User: Which surface of the target does this nanobody cover? The target is the protein component of ribonuclease P from Micrococcales.

Target sequence: MVVVQMRTHSMTDPGPTRVGFVVSKAVGDAVTRNRVKRILRHAVAARLSQIGEGQDIVIRALPSASHGVSTTGSRRLRAEVDTLLDRVCESSPSRPSPLVSR

Starting nanobody: QVQLQESGGGLVQAGGSLRLSCAASGTIASDNLRGWYRQAPGKEREFVATIFSDRDPTYADSVKGRFTISRDNAKNTVYLQMNSLKPEDTAVYYCAVLDDDPEHPNISRLYWGQGTQVTVSS

Predicted complex (target, then binder):
């Protein structure tokens, strides 16, 4: 239902991390798009501490994200965002976890 | 530009309470997210609580029932009421804002405060 992409700023651009939420008209009407965007914002907000400084991150809703406005669909959408954020943050050199080696 | 200043940290005995404040300067879009995060010595910064506008608070499991996030839009301030404090709550507490860019409506900017120290003694 979503794509997550992250890119580190150039060393000469130390500005704040930027978070883009791309929810096109293909997802639905304005009410549906605003609800999808709100769900994505909450999912990202819970994980802001994993996103370092100087990052550009884009969360793009695919047309199937329109199913995320239901109770079941919103749980699936949040879970997908969580998984994708873990993957993009795992590409950074970090300390290994006790259960998983990196 | 948004600047955040935390206050209300300090030394408190276990079982005690503190109220943190985070005042924002500058213009913030009305539909933004604000949150509290903490970093204990030797650990990564972790999520504590977030609030969207003036509703939908979300809490880390470790603080549910003890901590309450709230906001006062007229003062442009977010609060964290911390009750039943434990030594494990000892950390630097940071507030954050995810603020929409008025020139780029699909882009939000992440701002962090400088942090306030909370120390809970046993």
């Amino acid at each position: 239902m979503v794509v997550v992409q992250m890119r580190t700023h150039s060393m000469t651009d130390p500005g704040p991390t930027r978070v883009g939420f791309v929810v096109s008209k293909a997802v639905g009407d304005a009410v549906t798009r605003n609800r999808v965007k709100r769900i994505l914002r909450h999912a990202v907000a819970a994980r802001l501490s994993q996103i370092g400084e100087g990052q550009d991150i884009v969360i793009r809703a695919l047309p199937s994200a329109s199913h995320g406005v239901s109770t079941t669909g919103s749980r699936r959408l949040r879970a997908e965002v969580d998984t994708l954020l873990d993957r993009v943050c795992e590409s950074s050199p970090s300390r290994p976890s006790p259960l998983v080696s990196r | 530009q948004v600047q955040l200043q935390e206050s209300g940290g300090g030394l408190v005995q276990a079982g005690g309470s503190l109220r943190l404040s985070c005042a924002a300067s500058g213009t913030i879009a009305s539909d933004n997210l604000r949150g509290w995060y903490r970093q204990a010595p030797g650990k990564e910064r972790e999520f504590v609580a977030t609030i969207f506008s003036d509703r939908d608070p979300t809490y880390a499991d470790s603080v549910k029932g003890r901590f309450t996030i709230s906001r006062d839009n007229a003062k442009n301030t977010v609060y964290l009421q911390m009750n039943s404090l434990k030594p494990e709550d000892t950390a630097v507490y940071y507030c954050a804002v995810l603020d929409d860019d008025p020139e780029h409506p699909n882009i939000s900017r992440l701002y962090w405060g400088q942090g306030t120290q909370v120390t809970v003694s046993s």

Model: It covers an exposed strand and a neighboring helix. CDR3 runs along target residues Thr17 to Phe21, pairing backbone to backbone. CDR1, CDR2 and the framework meet the helix, which is basic around Arg38 and Arg41 and more hydrophobic at Ala45, Ala46 and Leu48. Numbering is sequential along each chain, with no antibody scheme. All structures and binding effects here are computed, and none has been measured.

User: What does D100T in CDR3 do? Asp100 forms a salt bridge with the target's Arg41.

Model: It is predicted to strengthen binding, and this variant becomes the reference, the design to beat. Thr100 only grazes Arg41, so the contacts don't explain the gain. Binder Asp31 also pairs with that arginine, perhaps making another acid unnecessary.

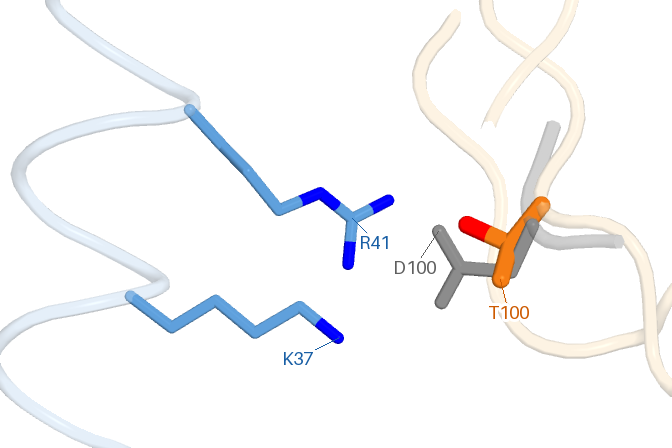
D100T beside target Lys37 and Arg41, with the old side chain gray, the new one orange and target residues blue. Each close-up shows one of several predicted models, with close polar atoms joined by dashes; only those that persist from model to model count as bonds in the text.

User: And P105E, L110R and Y111T in CDR3? Pro105 brushes target Lys37, Leu110 pairs with the Thr17 backbone and rests against Thr17 and Leu48, and Tyr111 lies against Pro16.

Model: The variant is predicted to bind much worse and is dropped. The model finds no reliable placement for it, so new contacts can't be read. Putting a charge beside Leu48 while removing the ring from Pro16 may unsettle this end of CDR3.

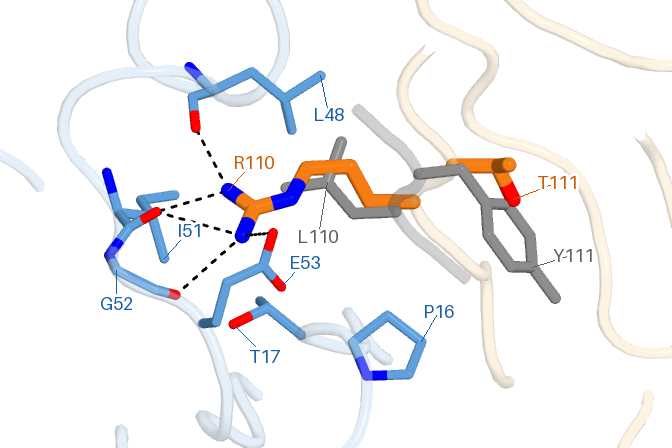
L110R and Y111T near target Pro16, Thr17, Leu48 and Glu53.

User: What about H104N? His104, in CDR3, has no lasting contact with the target.

Model: The modelled interaction is essentially unchanged, so the reference stands. Asn104 also stays clear of the target, which probably explains the indifference.

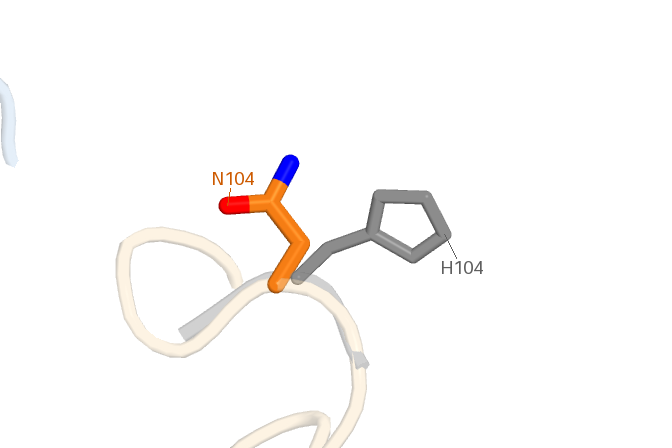
H104N, with no target residue close enough to draw.

User: How do L33A, F52I and R109E fare? Leu33 in CDR1 touches target Ala45, Phe52 in CDR2 lies against Arg41 and His42, and Arg109 in CDR3 meets Pro16.

Model: They are predicted to weaken binding sharply and are discarded. Ala33 hardly reaches the helix, Ile52 keeps the same partners, and Glu109 adds target Arg18. Binder Thr58 loses its hydrogen bond to His42, though Asn106 gains one to Lys37. Shrinking two hydrophobic side chains plausibly loosens the fit on the helix.

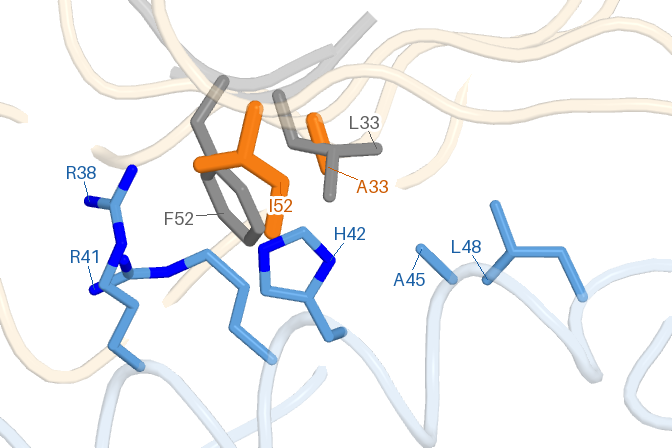
F52I and L33A near target Arg38, Arg41, His42 and Ala45.

User: And D31E? Asp31 is CDR1's salt bridge to target Arg41.

Model: Predicted binding holds level, and Asp31 stays. Glu31 makes the same salt bridge, so either length of acid seems to serve.

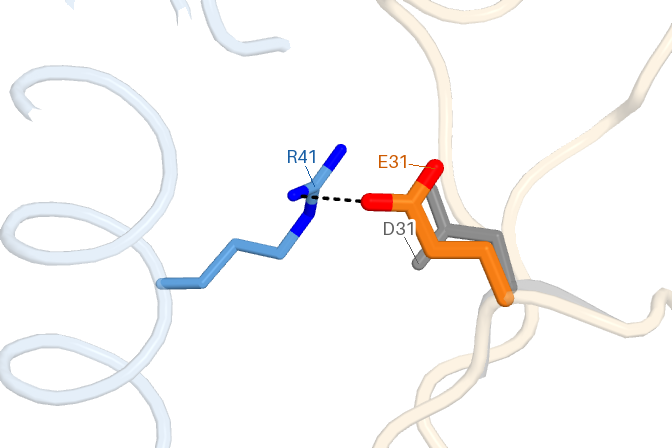
D31E beside target Arg41.

User: What of F52Y, R55H and L110F? Phe52 covers target Arg41 and His42, Arg55 in CDR2 sits near the like-charged Arg38, and Leu110 contacts Thr17 and Leu48.

Model: The modelled interaction gets much weaker, so none is kept. Tyr52 leaves His42 for Arg38, and His55 has no persistent partner. Phe110 retains the leucine's contacts, but binder Leu98 loses target Val19. The added bulk may shift the packing, outweighing any relief of charge repulsion.

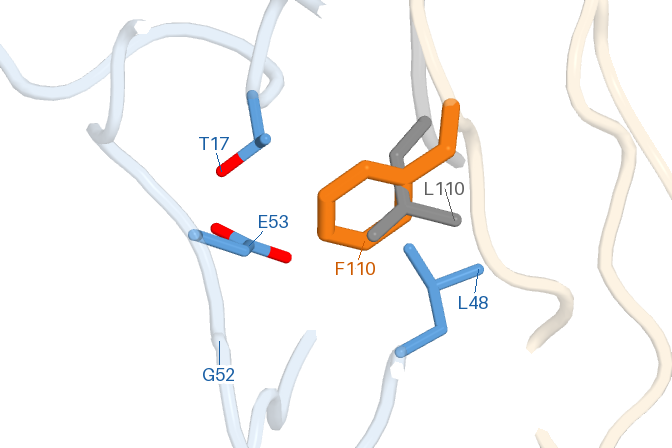
L110F among target Thr17, Leu48, Gly52 and Glu53.

User: How about F52W, L98M and R109G? Phe52 sits on target Arg41 and His42, Leu98 in CDR3 on Val19 and Phe21, and Arg109 on Pro16.

Model: Binding is predicted to weaken greatly, and the reference is retained. Trp52 extends to target Arg38, Met98 trades Val19 for Arg41, and Gly109 gives up Pro16. Lost hydrophobic contact and a floppier CDR3 could both contribute.

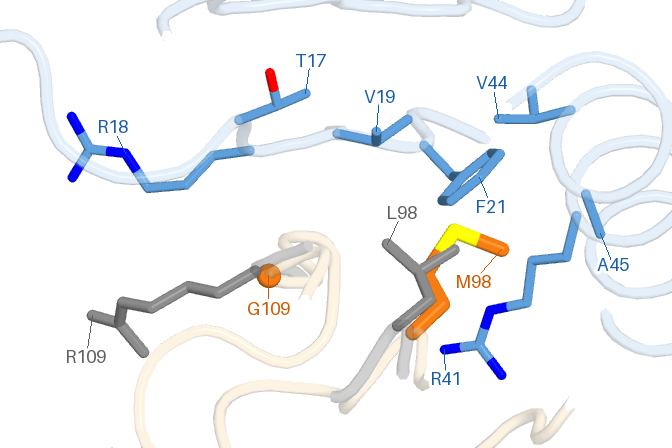
L98M and R109G near target Thr17, Arg18, Val19, Phe21 and Arg41.

User: And T58K, I107S and L110K? Thr58 in CDR2 hydrogen-bonds to target His42, Ile107 in CDR3 leans on Arg18, and Leu110 on Thr17 and Leu48.

Model: This variant is predicted to bind far worse and is set aside. Lys110 gains a salt bridge to target Glu53 and hydrogen bonds to the nearby backbone. However, Lys58 loses the His42 hydrogen bond, Ser107 only skims the strand, and binder Phe52 slips off His42. Those losses, with extra positive charge facing a basic target, probably outweigh the gains.

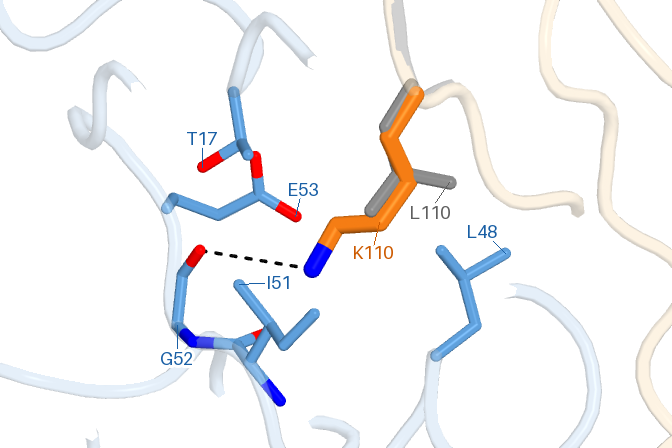
L110K near target Thr17, Leu48, Ile51, Gly52 and Glu53.

User: What happens with R55G, T58Q and R109Y? Arg55 is close to target Arg38, Thr58 bonds to His42, and Arg109 touches Pro16.

Model: The modelled interaction gets stronger, and all three enter the reference. Gly55 removes a like charge beside Arg38. The longer Gln58 hydrogen-bonds to the side chain and backbone of His42 and to target Arg78, while Tyr109 lies against Pro16 and Arg18. Less repulsion and a fuller fit are likely reasons, though no substitution can be credited alone.

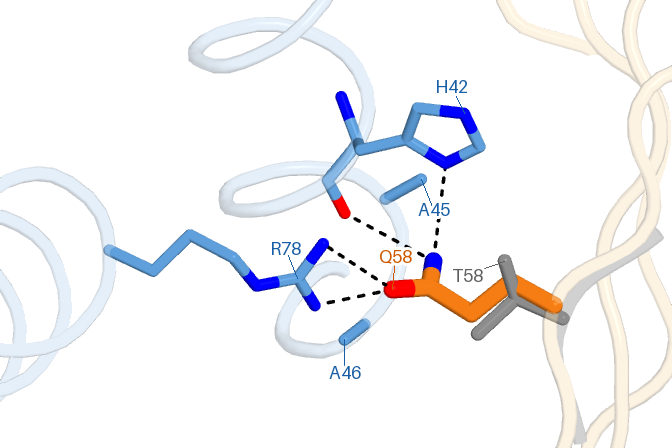
T58Q near target His42, Ala45, Ala46 and Arg78.

User: What about Q58T, N106F and S108F? Gln58 bonds to target His42 and Arg78, while Asn106 and Ser108 pair with the backbones of Phe21 and Val19.

Model: Together they are predicted to weaken binding, so the reference stays. The backbone pairing survives, and Phe108 adds contact with target Phe21, Lys37 and Arg41. But Thr58 loses Arg78 and the His42 backbone, and binder Leu98 loses Phe21. The ring at 108 may displace existing packing.

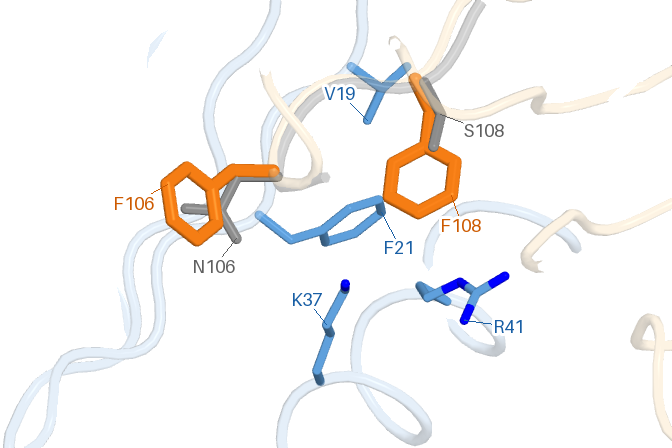
S108F and N106F near target Val19, Phe21, Lys37 and Arg41.

User: And I107F, S108T and L110I? Ile107 now just brushes target Arg18 and Val19, Ser108 pairs with Val19, and Leu110 meets Thr17 and Leu48.

Model: The modelled interaction gets far weaker, and they are dropped. Each adds contact with the target strand: Phe107 at Arg18 and Gly20, Thr108 at Phe21, and Ile110 at Val19. Yet binder Leu98 loses both Val19 and Phe21, suggesting that the beta-branched newcomers crowd it out.

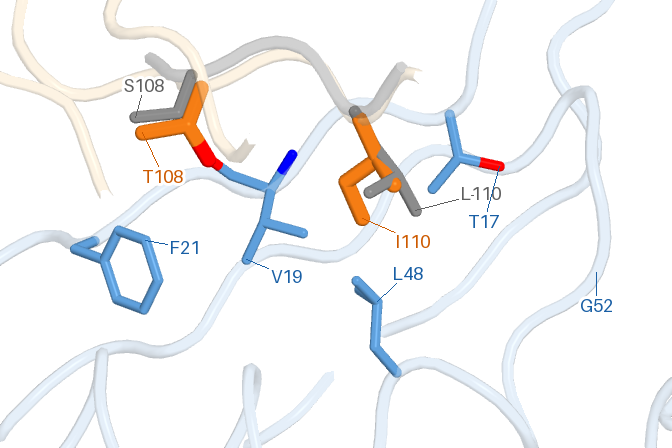
L110I and S108T near target Thr17, Val19, Phe21 and Leu48.

User: How do D56S, Y109D and Y111F compare? Asp56 in CDR2 has a salt bridge to target Arg38 and a hydrogen bond to His42. Tyr109 covers Pro16 and Arg18, and Tyr111 touches Pro16.

Model: The variant is predicted to bind worse and is not adopted. Ser56 makes only a hydrogen bond to Arg38, and binder Gln58 loses one to His42. Asp109 swaps its packing for a salt bridge to Arg18, while Phe111 keeps Pro16. The new bridge apparently fails to repay the losses.

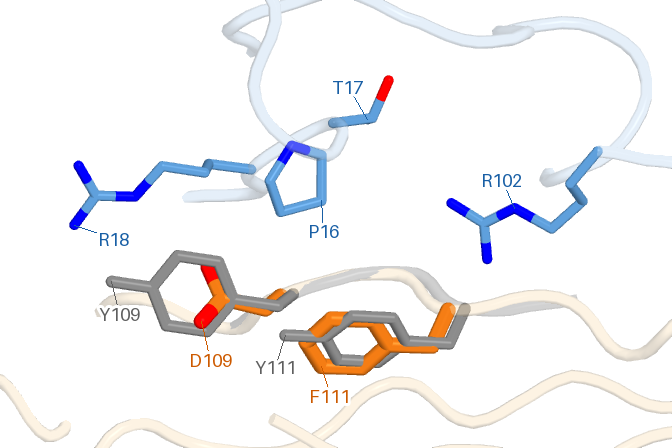
Y109D and Y111F near target Pro16, Thr17, Arg18 and Arg102.

User: And I107V alone? Ile107 lightly touches target Arg18 and Val19.

Model: Predicted binding hardly moves, so Ile107 remains. Val107 is similarly peripheral, and the missing carbon seems to matter little.

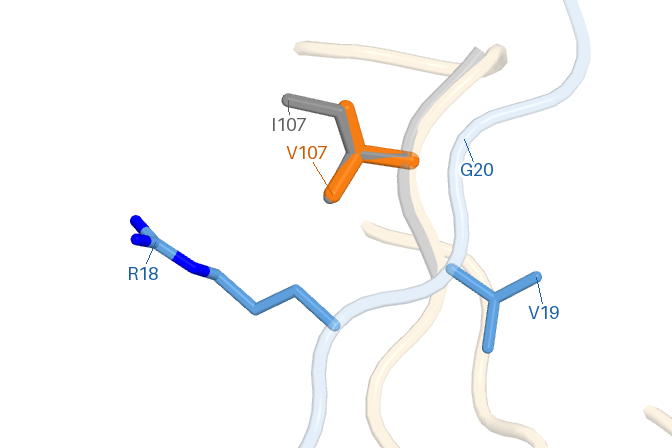
I107V beside target Arg18, Val19 and Gly20.

User: What do T50F, N106T and S108G do? Thr50 in CDR2 rests on target Ala45, and Asn106 and Ser108 pair with Phe21 and Val19.

Model: The modelled interaction gets weaker, leaving the reference in place. Both backbone pairings persist, and Phe50 spreads over target His42, Ala45 and Ala46. Binder Phe52 loses Arg38, while Asp56 and Gln58 each lose a hydrogen bond to His42. The ring may disturb CDR2, and glycine may loosen CDR3.

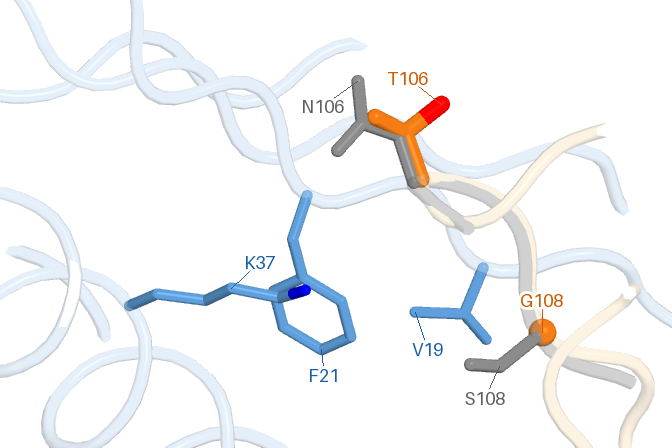
N106T and S108G near target Val19, Phe21 and Lys37.

User: What about N106D? Asn106 holds target Phe21 through its backbone.

Model: No real change in binding is predicted, and Asn106 stays. Asp106 keeps the pairing, rests against Phe21 and adds a salt bridge to target Lys37. That bridge may only repay the cost of stripping water from the charges.

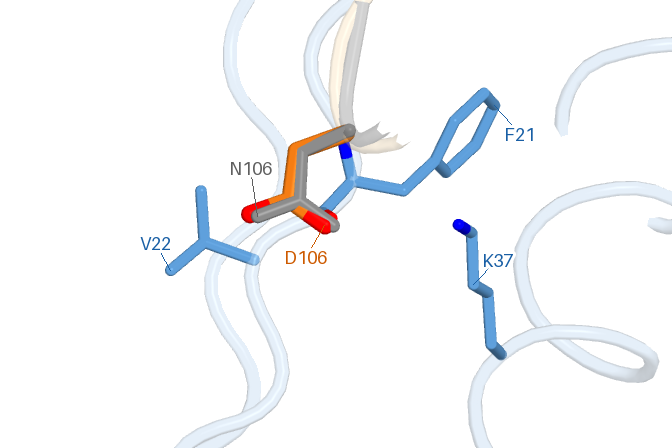
N106D beside target Phe21, Val22 and Lys37.

User: And R34M in CDR1, P57I in CDR2 and H104N? None of the old residues contacts the target consistently.

Model: This variant is predicted to bind better and becomes the reference. Ile57 just grazes target His42 and the others stay clear, so contacts don't account for it. H104N alone made no difference, which points toward the other two, perhaps through reduced positive charge or altered loop shape.

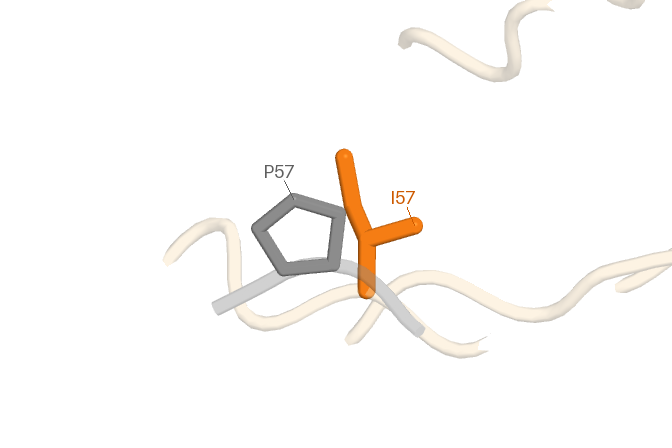
P57I, with no target residue near enough to show.

User: What of N32E, L33I and L98F? Asn32 in CDR1 brushes target Arg41, Leu33 touches Ala45, and Leu98 sits on Val19 and Phe21.

Model: They are predicted to weaken binding severely and are not kept. Glu32 still only brushes Arg41, Ile33 adds Arg41, and Phe98 reaches target Val44 and Leu48 too. The added contacts don't explain the loss, though the ring may overfill the space between strand and helix.

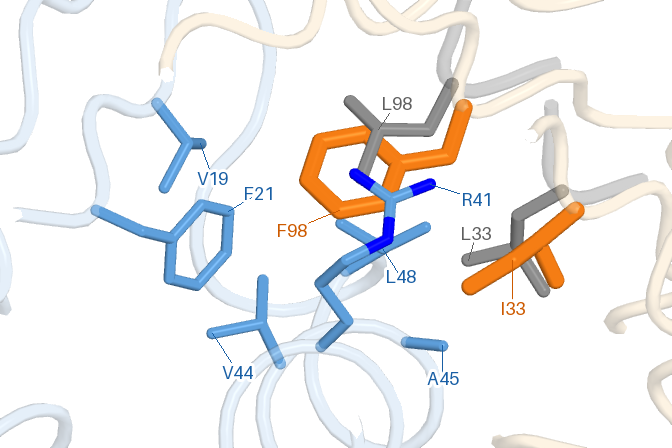
L98F and L33I near target Val19, Phe21, Arg41, Val44, Ala45 and Leu48.

User: And A29H, L33F and L110A? Ala29 in CDR1 has no regular partner, Leu33 touches target Ala45, and Leu110 contacts Thr17 and Leu48.

Model: The modelled interaction stays about as strong, so the reference is unchanged. His29 remains away from the target, Ala110 keeps the backbone bond and both neighbors, and Phe33 extends to Leu48. The larger residue may make up for the smaller one there.

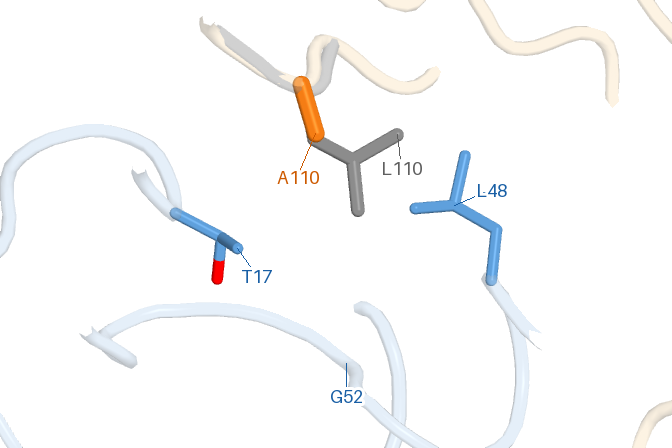
L110A near target Thr17, Leu48 and Gly52.

User: Which design comes out best, and what does this target want?

Model: The best carries R34M, R55G, P57I, T58Q, D100T, H104N and R109Y. It has a confidently modelled interface and is predicted to bind far better than the start.

Final sequence: QVQLQESGGGLVQAGGSLRLSCAASGTIASDNLMGWYRQAPGKEREFVATIFSDGDIQYADSVKGRFTISRDNAKNTVYLQMNSLKPEDTAVYYCAVLDTDPENPNISYLYWGQGTQVTVSS

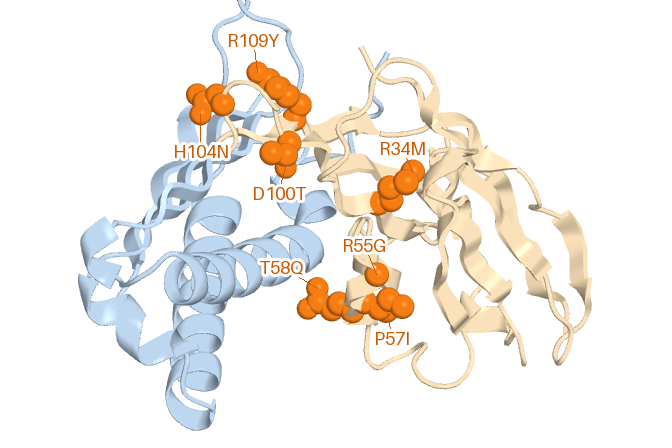
The final complex, target pale blue and binder pale orange, with side chains that differ from the start as orange spheres.

The predictions favor a CDR3 that pairs with target Phe21, Val19 and Thr17 through binder positions 106, 108 and 110. They favor leucine at 98, small serine at 108 and aromatic rings at 109 and 111 over target Pro16. Position 110 accepts leucine, or alanine alongside Phe33.

On the helix, they favor binder Phe52 over target Arg41 and His42, acids at 31 for Arg41 and at 54 and 56 for Arg38, and Gln58 reaching His42 and Arg78. Binder Leu33 and Thr50, with framework Tyr37, Phe47 and Trp112, cover the stretch from target Ala45 to Ser49.

They disfavor added positive charge, replacing Phe52, and extra bulk at 50, 98, 108 or 110, although all of that evidence comes from combined substitutions. An extra salt bridge or a wider contact does not by itself improve predicted binding.